Nanobody variants against a DUF952 protein

The target is a DUF952 domain-containing protein from Kordiimonas sp.

Target sequence: MTEQPIFKLMRQEEWQQTAACTHFSGSADDKRDGFIHFSAGDQVVATAEKYFGDCETLHVLTIDTGKLPADALKWEASRGGALFPHLYAPMPLSAVARHDIVKRKDGGWRQLYEIEGIV

Starting nanobody, numbered sequentially rather than by an antibody scheme: QVQLQESGGGLVQAGDSLRLSCAASGRTFNIYSMGWFRQAPGKEREFVAASDEYTSIADSVKGRFTISRNNAKNTVYLQMNSLKPEDTAVYYCVALVLLSNDDSSVVRVYTYWGQGTQVTVSS

In silico complex, binder last:
């Protein structure tokens, strides 16, 4: 990867449905919103703590942005004003550079910092 | 690398049973999870069953299919009972393999797929 990677967080069930596919079409929230939500490296832990406090296992996909469909990845403001990476196309699973399984520890997701590129 | 070899597919009649096997070979010392997916003609590949810390079975086959695993042989089995024409598909074995034997709360994995075995259920 020659650029900073982006990350997708998935629940166990979402990964099971995704593992079979050549392309990921999005979580339920992604499909409702019309694009796939990703996190930059400095957004992953906050996202996990805010939205994934109800699960004990996360699948974390490190994405090589160079393998995403040209011009489909956009950095857009969300609530709060920060820019987040949004993909307006199915994500090819060939874009996954690294796949980690992370177990919740001490009531949180601070162990995510062990993954390269998460700060 | 890990190679996955499925076997046990074939042509059967509705109501019959089949048992699929998938043996892993190569660099197999740390398989985290093994499982089965299927793809019917003209449809997307769908989850069937997985064996990791827990057993997971898709709702569409719950009560008819069971998954079991022999870790010493790096082999997963799918027992398919009360087969229906709707079960006709190519069945793919899948494995999640750990890079290391760490007891870390963060473990990197690789996904490997078999070539698939055809199951055809005639009415």
């Amino acid at each position: 990867m020659t650029e900073q990677p982006i990350f997708k967080l998935m629940r166990q069930e979402e990964w099971q449905q995704t593992a079979a596919c050549t392309h990921f079409s999005g979580s339920a929230d992604d499909k409702r919103d019309g694009f796939i939500h990703f996190s930059a490296g400095d957004q992953v832990v906050a996202t996990a703590e805010k939205y994934f406090g109800d699960c004990e296992t996360l699948h974390v996909l490190t994405i090589d942005t160079g393998k995403l469909p040209a011009d489909a990845l956009k950095w857009e403001a969300s609530r709060g004003g920060a820019l987040f990476p949004h993909l307006y196309a199915p994500m090819p699973l060939s874009a996954v550079a690294r796949h980690d399984i992370v177990k919740r520890k001490d009531g949180g997701w601070r162990q995510l910092y062990e993954i390269e590129g998460i700060v | 690398q890990v190679q996955l070899q499925e076997s046990g597919g074939g042509l059967v009649q509705a109501g019959d049973s089949l048992r699929l096997s998938c043996a892993a070979s190569g660099r197999t010392f740390n398989i985290y999870s093994m499982g089965w997916f299927r793809q019917a003609p003209g449809k997307e590949r769908e989850f069937v069953a997985a064996s990791d810390e827990y057993t997971s079975i898709a709702d569409s086959v719950k009560g008819r299919f069971t998954i079991s695993r022999n870790n010493a042989k790096n082999t997963v089995y799918l027992q398919m009972n009360s087969l229906k024409p709707e079960d006709t598909a190519v069945y793919y074995c899948v494995a999640l393999v750990l890079l290391s034997n760490d007891d870390s709360s963060v473990v990197r994995v690789y996904t490997y797929w078999g070539q698939g075995t055809q199951v055809t259920v005639s009415s």

Every structure and outcome here is a computed prediction, and none comes from a binding experiment.

1. What happens with Ser56Tyr in CDR2 and Leu96Val in CDR3? The score is essentially unchanged, so the starting design remains the current lead. Ser56 hydrogen-bonds to the target's Gln16, whereas tyrosine rests against Gln16 and Glu13. Leu96 grazes the target's Trp15, His59, His99 and Ile101, but the shorter valine reaches only Trp15. The binder's Glu53 also loses its salt bridge to the target's Lys103, while framework contacts shift. These changes may roughly cancel.

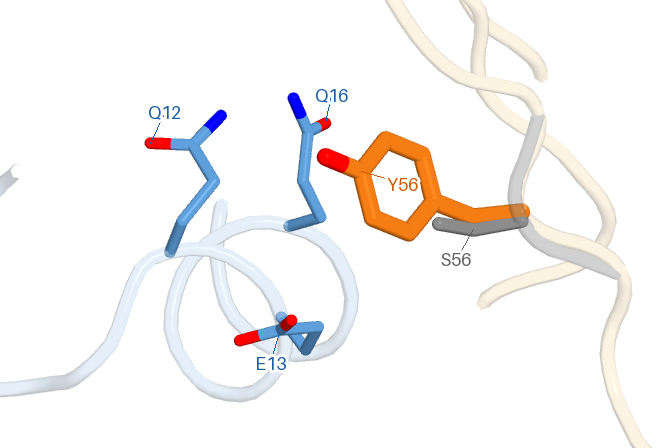
Ser56Tyr beside the target's Gln12, Glu13 and Gln16, with the old binder laid onto the new pose, the old side chain gray, the new one orange and target residues blue. Here and below, any dashes link polar atoms that lie close in one sampled model; the description keeps to bonds found in a majority of the models.

2. How does CDR3 take Val106Arg, Val107Tyr and Arg108Ala together? The variant is far inferior by the score. In the current lead, Val106 nestles among the target's Asp100, Val102, Gln111, Glu114 and Ile115, Val107 pairs backbone to backbone with the target's Ile101, and Arg108 lies against the target's Arg98. Larger side chains might crowd this pairing of strands, but the variant has no reliable pose, and no single swap can be blamed.

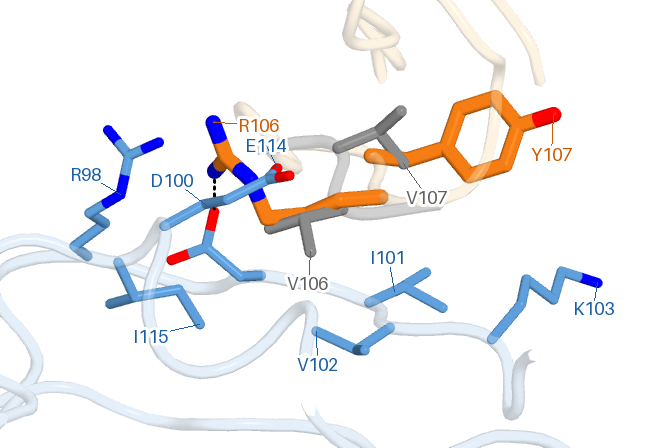
Val106Arg and Val107Tyr with the target's Arg98, Asp100 to Lys103, Glu114 and Ile115.

3. What about Glu53Lys in CDR2, with Val106Leu and Val107Leu? This set is predicted to weaken binding greatly, and the binder cannot be placed with confidence. Glu53 forms a salt bridge with the target's Lys103, so lysine would replace attraction with repulsion. The leucines stay hydrophobic but are longer than valine and less inclined to form a strand. Either explanation is plausible.

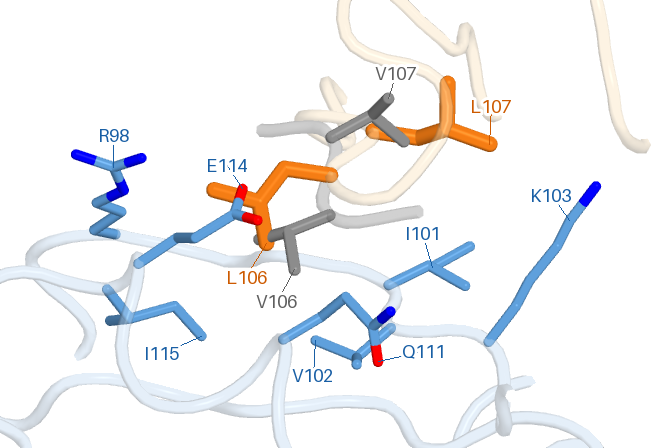
Val106Leu and Val107Leu near the target's Ile101, Val102, Gln111, Glu114 and Ile115.

4. What does Asp52Ser do alone in CDR2? Its predicted effect is positive, and this variant becomes the current lead. Aspartate hydrogen-bonds to the target's Gln12, while serine bonds to both Gln12 and Gln16. A small, neutral hydroxyl probably fits these helical glutamines well without the cost of burying a charge. The binder's Arg108 also gains a hydrogen bond to the target's Asp100, although framework Trp113 loses contact with the target's Ala19.

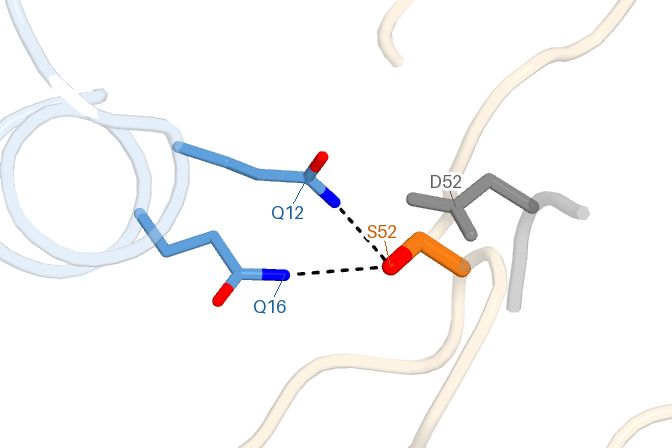
Asp52Ser with the target's Gln12 and Gln16.

5. Where do Tyr32Trp in CDR1 and Arg108Asp in CDR3 take the design? They are predicted to destabilize the complex severely, leaving no trustworthy pose. Tyr32 leans on the target's Ile101, where tryptophan may be too bulky. Arg108 sits near the target's like-charged Arg98, so aspartate looks attractive, but it would also bring a negative charge near the target's Asp100. The two swaps cannot be judged separately.

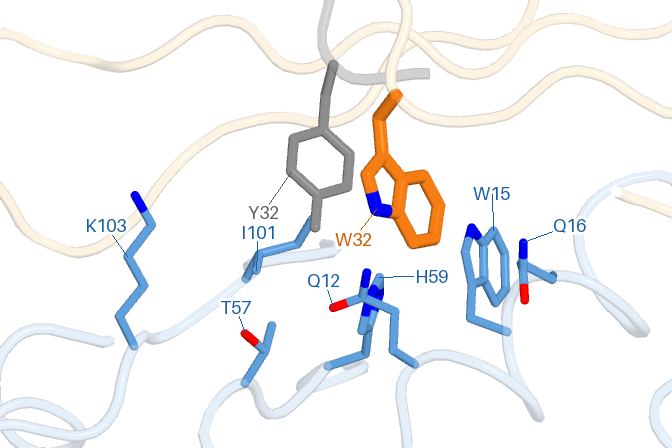
Tyr32Trp among the target's Gln12, Trp15, Gln16, His59 and Ile101.

6. How do Leu96Phe, Arg108Ala and Thr111Tyr, all in CDR3, fare? The predicted effect is strongly negative, and the binding geometry is uncertain. In the current lead, Leu96 contacts the target's His99, and Thr111 brushes the target's Trp15, Ala19 and His99. Two new rings could overfill that shared space, while alanine is too short to keep Arg108's side-chain contact with the target's Arg98.

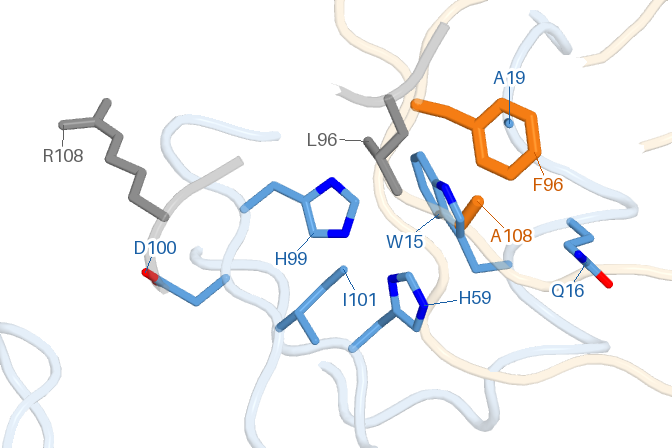
Arg108Ala and Leu96Phe near the target's Trp15, His99, Asp100 and Ile101, with the variant laid onto the earlier design's pose.

7. And if Leu96Phe comes with Val106Gly? By the score, this pair is much inferior, again without a dependable pose. Glycine removes the side chain that sits against the target's Val102, Ile115 and their neighbors, and probably loosens the CDR3 strand. Phenylalanine may also fit poorly beside the target's His99, so the loss cannot be assigned to glycine alone.

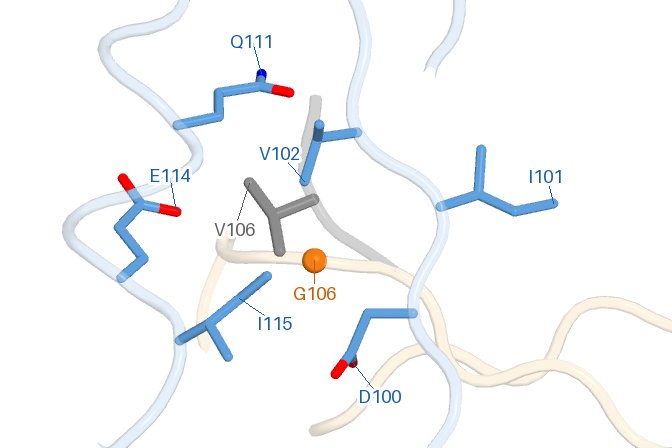
Val106Gly with the target's Asp100, Ile101, Val102, Gln111, Glu114 and Ile115.

8. What follows from Ser52Gly in CDR2 and Ser105Glu in CDR3? Together they are predicted to weaken binding. Glu105 keeps serine's backbone hydrogen bond to the target's Lys103, lies against that lysine and the target's Lys105, and forms a salt bridge with the latter. Gly52, however, loses the bonds to the target's Gln12 and Gln16. That loss may outweigh the new charge pair, since salt bridges to flexible lysines often add little.

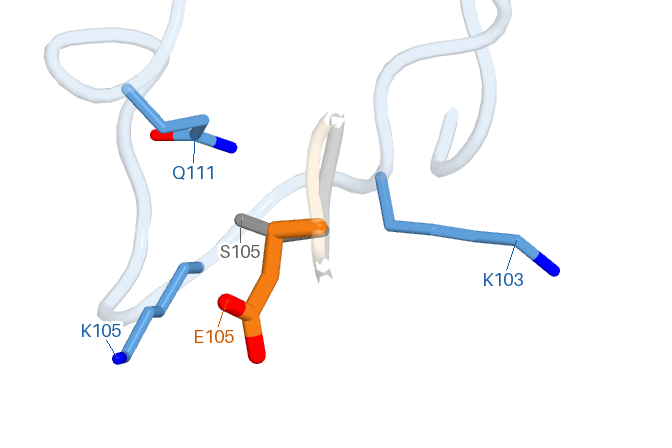
Ser105Glu with the target's Lys103, Lys105 and Gln111.

9. What is the effect of Leu98Tyr and Val107Asn in CDR3? The pair is predicted to stabilize the complex and is carried forward in the current lead. Leu98 only skims the target's Ile101, and tyrosine makes no lasting contact. Asn107 keeps valine's backbone hydrogen bond to Ile101. The new bonds appear elsewhere, from the binder's Glu53 to the target's Thr57 and from the binder's Arg108 to the backbone of the target's Ala97. The loops may settle differently, but the swapped residues' own contacts do not explain the gain.

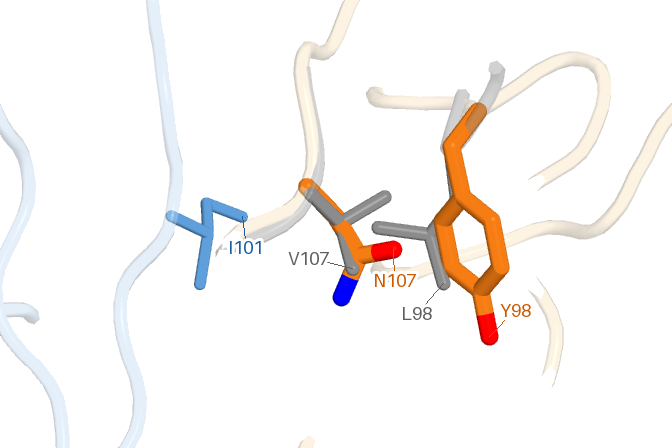
Val107Asn and Leu98Tyr with the target's Ile101.

10. How does the design respond to Tyr32Met in CDR1 and Tyr54Lys in CDR2? It is inferior by the score. Methionine still touches the target's Ile101 but cannot make Tyr32's hydrogen bond to the target's Gln12. Tyr54 rests on Gln12 and bonds to the target's Glu13, whereas lysine hardly reaches Glu13 despite its opposite charge. The binder's Ser52 also loses its bond to Gln12. New contacts elsewhere apparently do not make up for the thinner network around this glutamine.

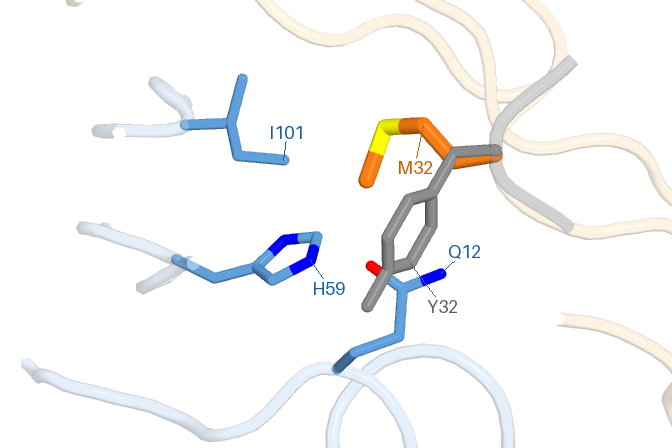
Tyr32Met with the target's Gln12, His59 and Ile101, with the old binder laid onto the new pose.

11. What comes of Leu96His, Arg108Phe and Val109Leu in CDR3? Predicted binding weakens sharply. His96 contacts the target's Trp15 in place of His99 and Ile101. Phe108 stays against the target's Arg98 but loses arginine's hydrogen bonds to Ala97 and Asp100. Leu109 keeps valine's backbone bond to the target's His99 and its contacts with His99 and Ile101, and adds Trp15. The losses at binder positions 96 and 108 are the likelier causes, though neither is isolated.

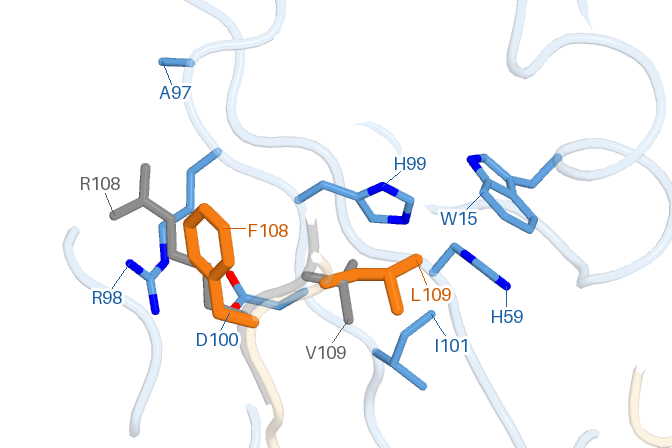
Val109Leu and Arg108Phe with the target's Trp15 and Ala97 to Ile101.

12. What does Leu96Tyr do on its own? This single swap is predicted to destabilize the complex greatly. Leucine fits against the target's His99 and Ile101, while tyrosine merely grazes Trp15 and Ala19. In CDR2, Ser52 and Tyr54 lose their contacts with the target's Gln12, and Glu53 loses its bond to the target's Thr57. The ring probably cannot fit where leucine does and shifts the binder, a reading consistent with the phenylalanine and histidine variants.

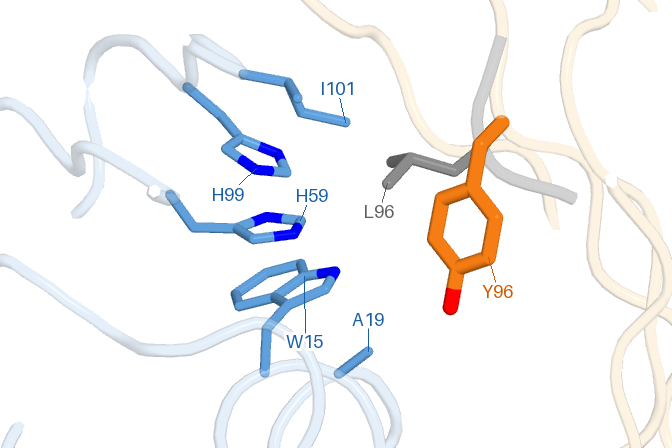
Leu96Tyr with the target's Trp15, Ala19, His59, His99 and Ile101.

13. How do Leu96Glu, Ser100Gly and Asn107Asp play out in CDR3? Their predicted effect is heavily negative. Glu96 touches and hydrogen-bonds to the target's Trp15 but gives up leucine's contacts with His99 and Ile101. Binder position 100 makes no persistent contact either way, and Asp107 retains the backbone bond to the target's Ile101. The binder's Ser56 loses its bond to the target's Gln16. Burying a charge at position 96 is a plausible cause, though the other swaps may contribute.

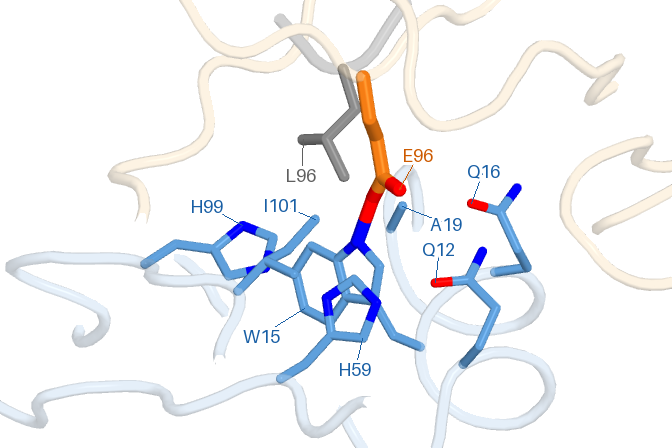
Leu96Glu among the target's Trp15, Gln16, His59, His99 and Ile101.

14. What happens when Ala50Phe in CDR2 joins Asn107His and Arg108Thr in CDR3? The variant is superior by the score and becomes the current lead. Alanine scarcely reaches the target's Gln16, whereas phenylalanine lies against both Gln16 and Trp15. His107 preserves the backbone bond to the target's Ile101. Thr108 loses the bond to the target's Ala97 but still contacts Arg98 and hydrogen-bonds to Asp100, without arginine's like charge. The binder's Leu96 gains contact with the target's Trp15, while its Tyr32 loses the bond to the target's Gln12. Fuller packing and less repulsion could both help, but the credit cannot be divided.

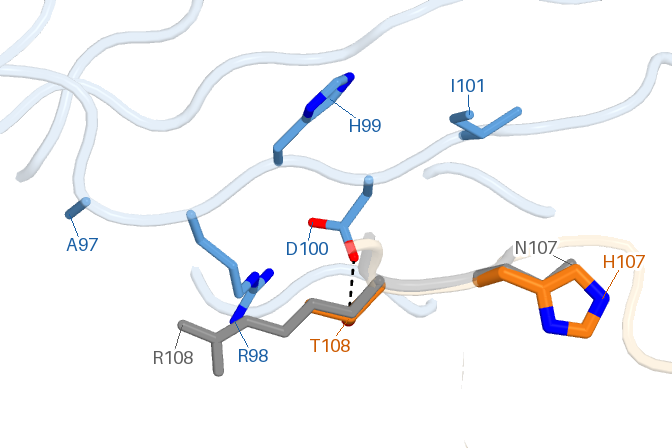
Arg108Thr and Asn107His along the target's Ala97 to Ile101.

15. What does Tyr32Arg do alone in CDR1? It is predicted to weaken binding substantially. Tyrosine covers the target's Ile101, but arginine finds no steady partner. The binder's Ser52 and Tyr54 lose contacts with the target's Gln12, and its Glu53 no longer lies against the target's Lys103. A flexible, charged side chain probably suits this hydrophobic spot poorly, and the ring may also help position CDR2.

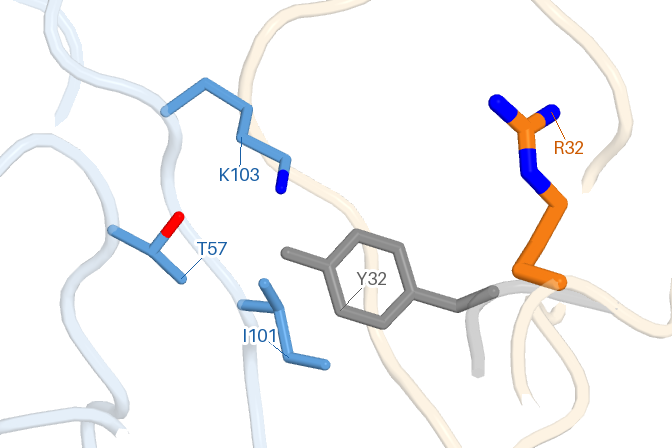
Tyr32Arg with the target's Thr57, Ile101 and Lys103.

The best design overall is variant 14, carrying Ala50Phe, Asp52Ser, Leu98Tyr, Val107His and Arg108Thr. It is far superior to the start by the score, and its interface is predicted with confidence.

Final sequence: QVQLQESGGGLVQAGDSLRLSCAASGRTFNIYSMGWFRQAPGKEREFVAFSSEYTSIADSVKGRFTISRNNAKNTVYLQMNSLKPEDTAVYYCVALVYLSNDDSSVHTVYTYWGQGTQVTVSS

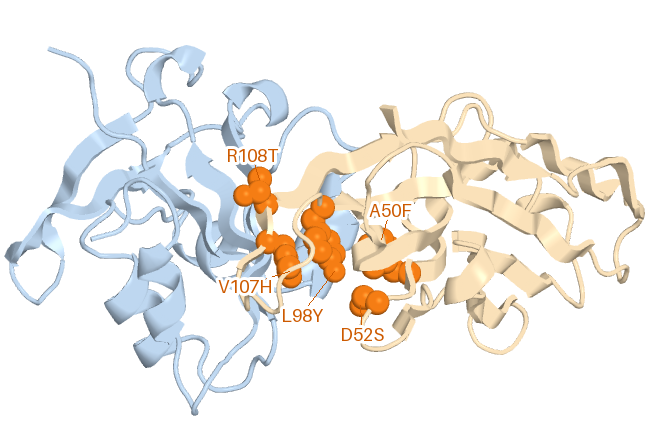
The whole final complex, with the target pale blue, the binder pale orange and side chains that differ from the start as orange spheres.

What does this target want from a binder? The predictions favor a CDR3 strand whose positions 105, 107 and 109 pair through the backbone with the target's Lys103, Ile101 and His99. Binder position 107 accepts asparagine or histidine, while 108 does well with neutral threonine beside the target's Arg98 and Asp100. The favored designs keep valine at 106 and 109, leucine at 96 and tyrosine at 32 for packing, and Glu53 opposite the target's Lys103.

Along the target's helix, the predictions favor hydroxyl groups at binder positions 52, 54 and 56 for Gln12, Glu13 and Gln16. The binder's Phe50 covers the target's Trp15 and Gln16, and framework Phe37, Arg45, Phe47 and Trp113 meet the target's Gln16, Ala19 and Ala20.

The clearest things to avoid are tyrosine at binder position 96 and arginine at 32, each predicted to be costly alone. Other rings or a charge at 96, replacing Val106, reversing the charge at 53 and stripping the hydroxyl from 52 also look unfavorable, but that evidence comes only from combined swaps.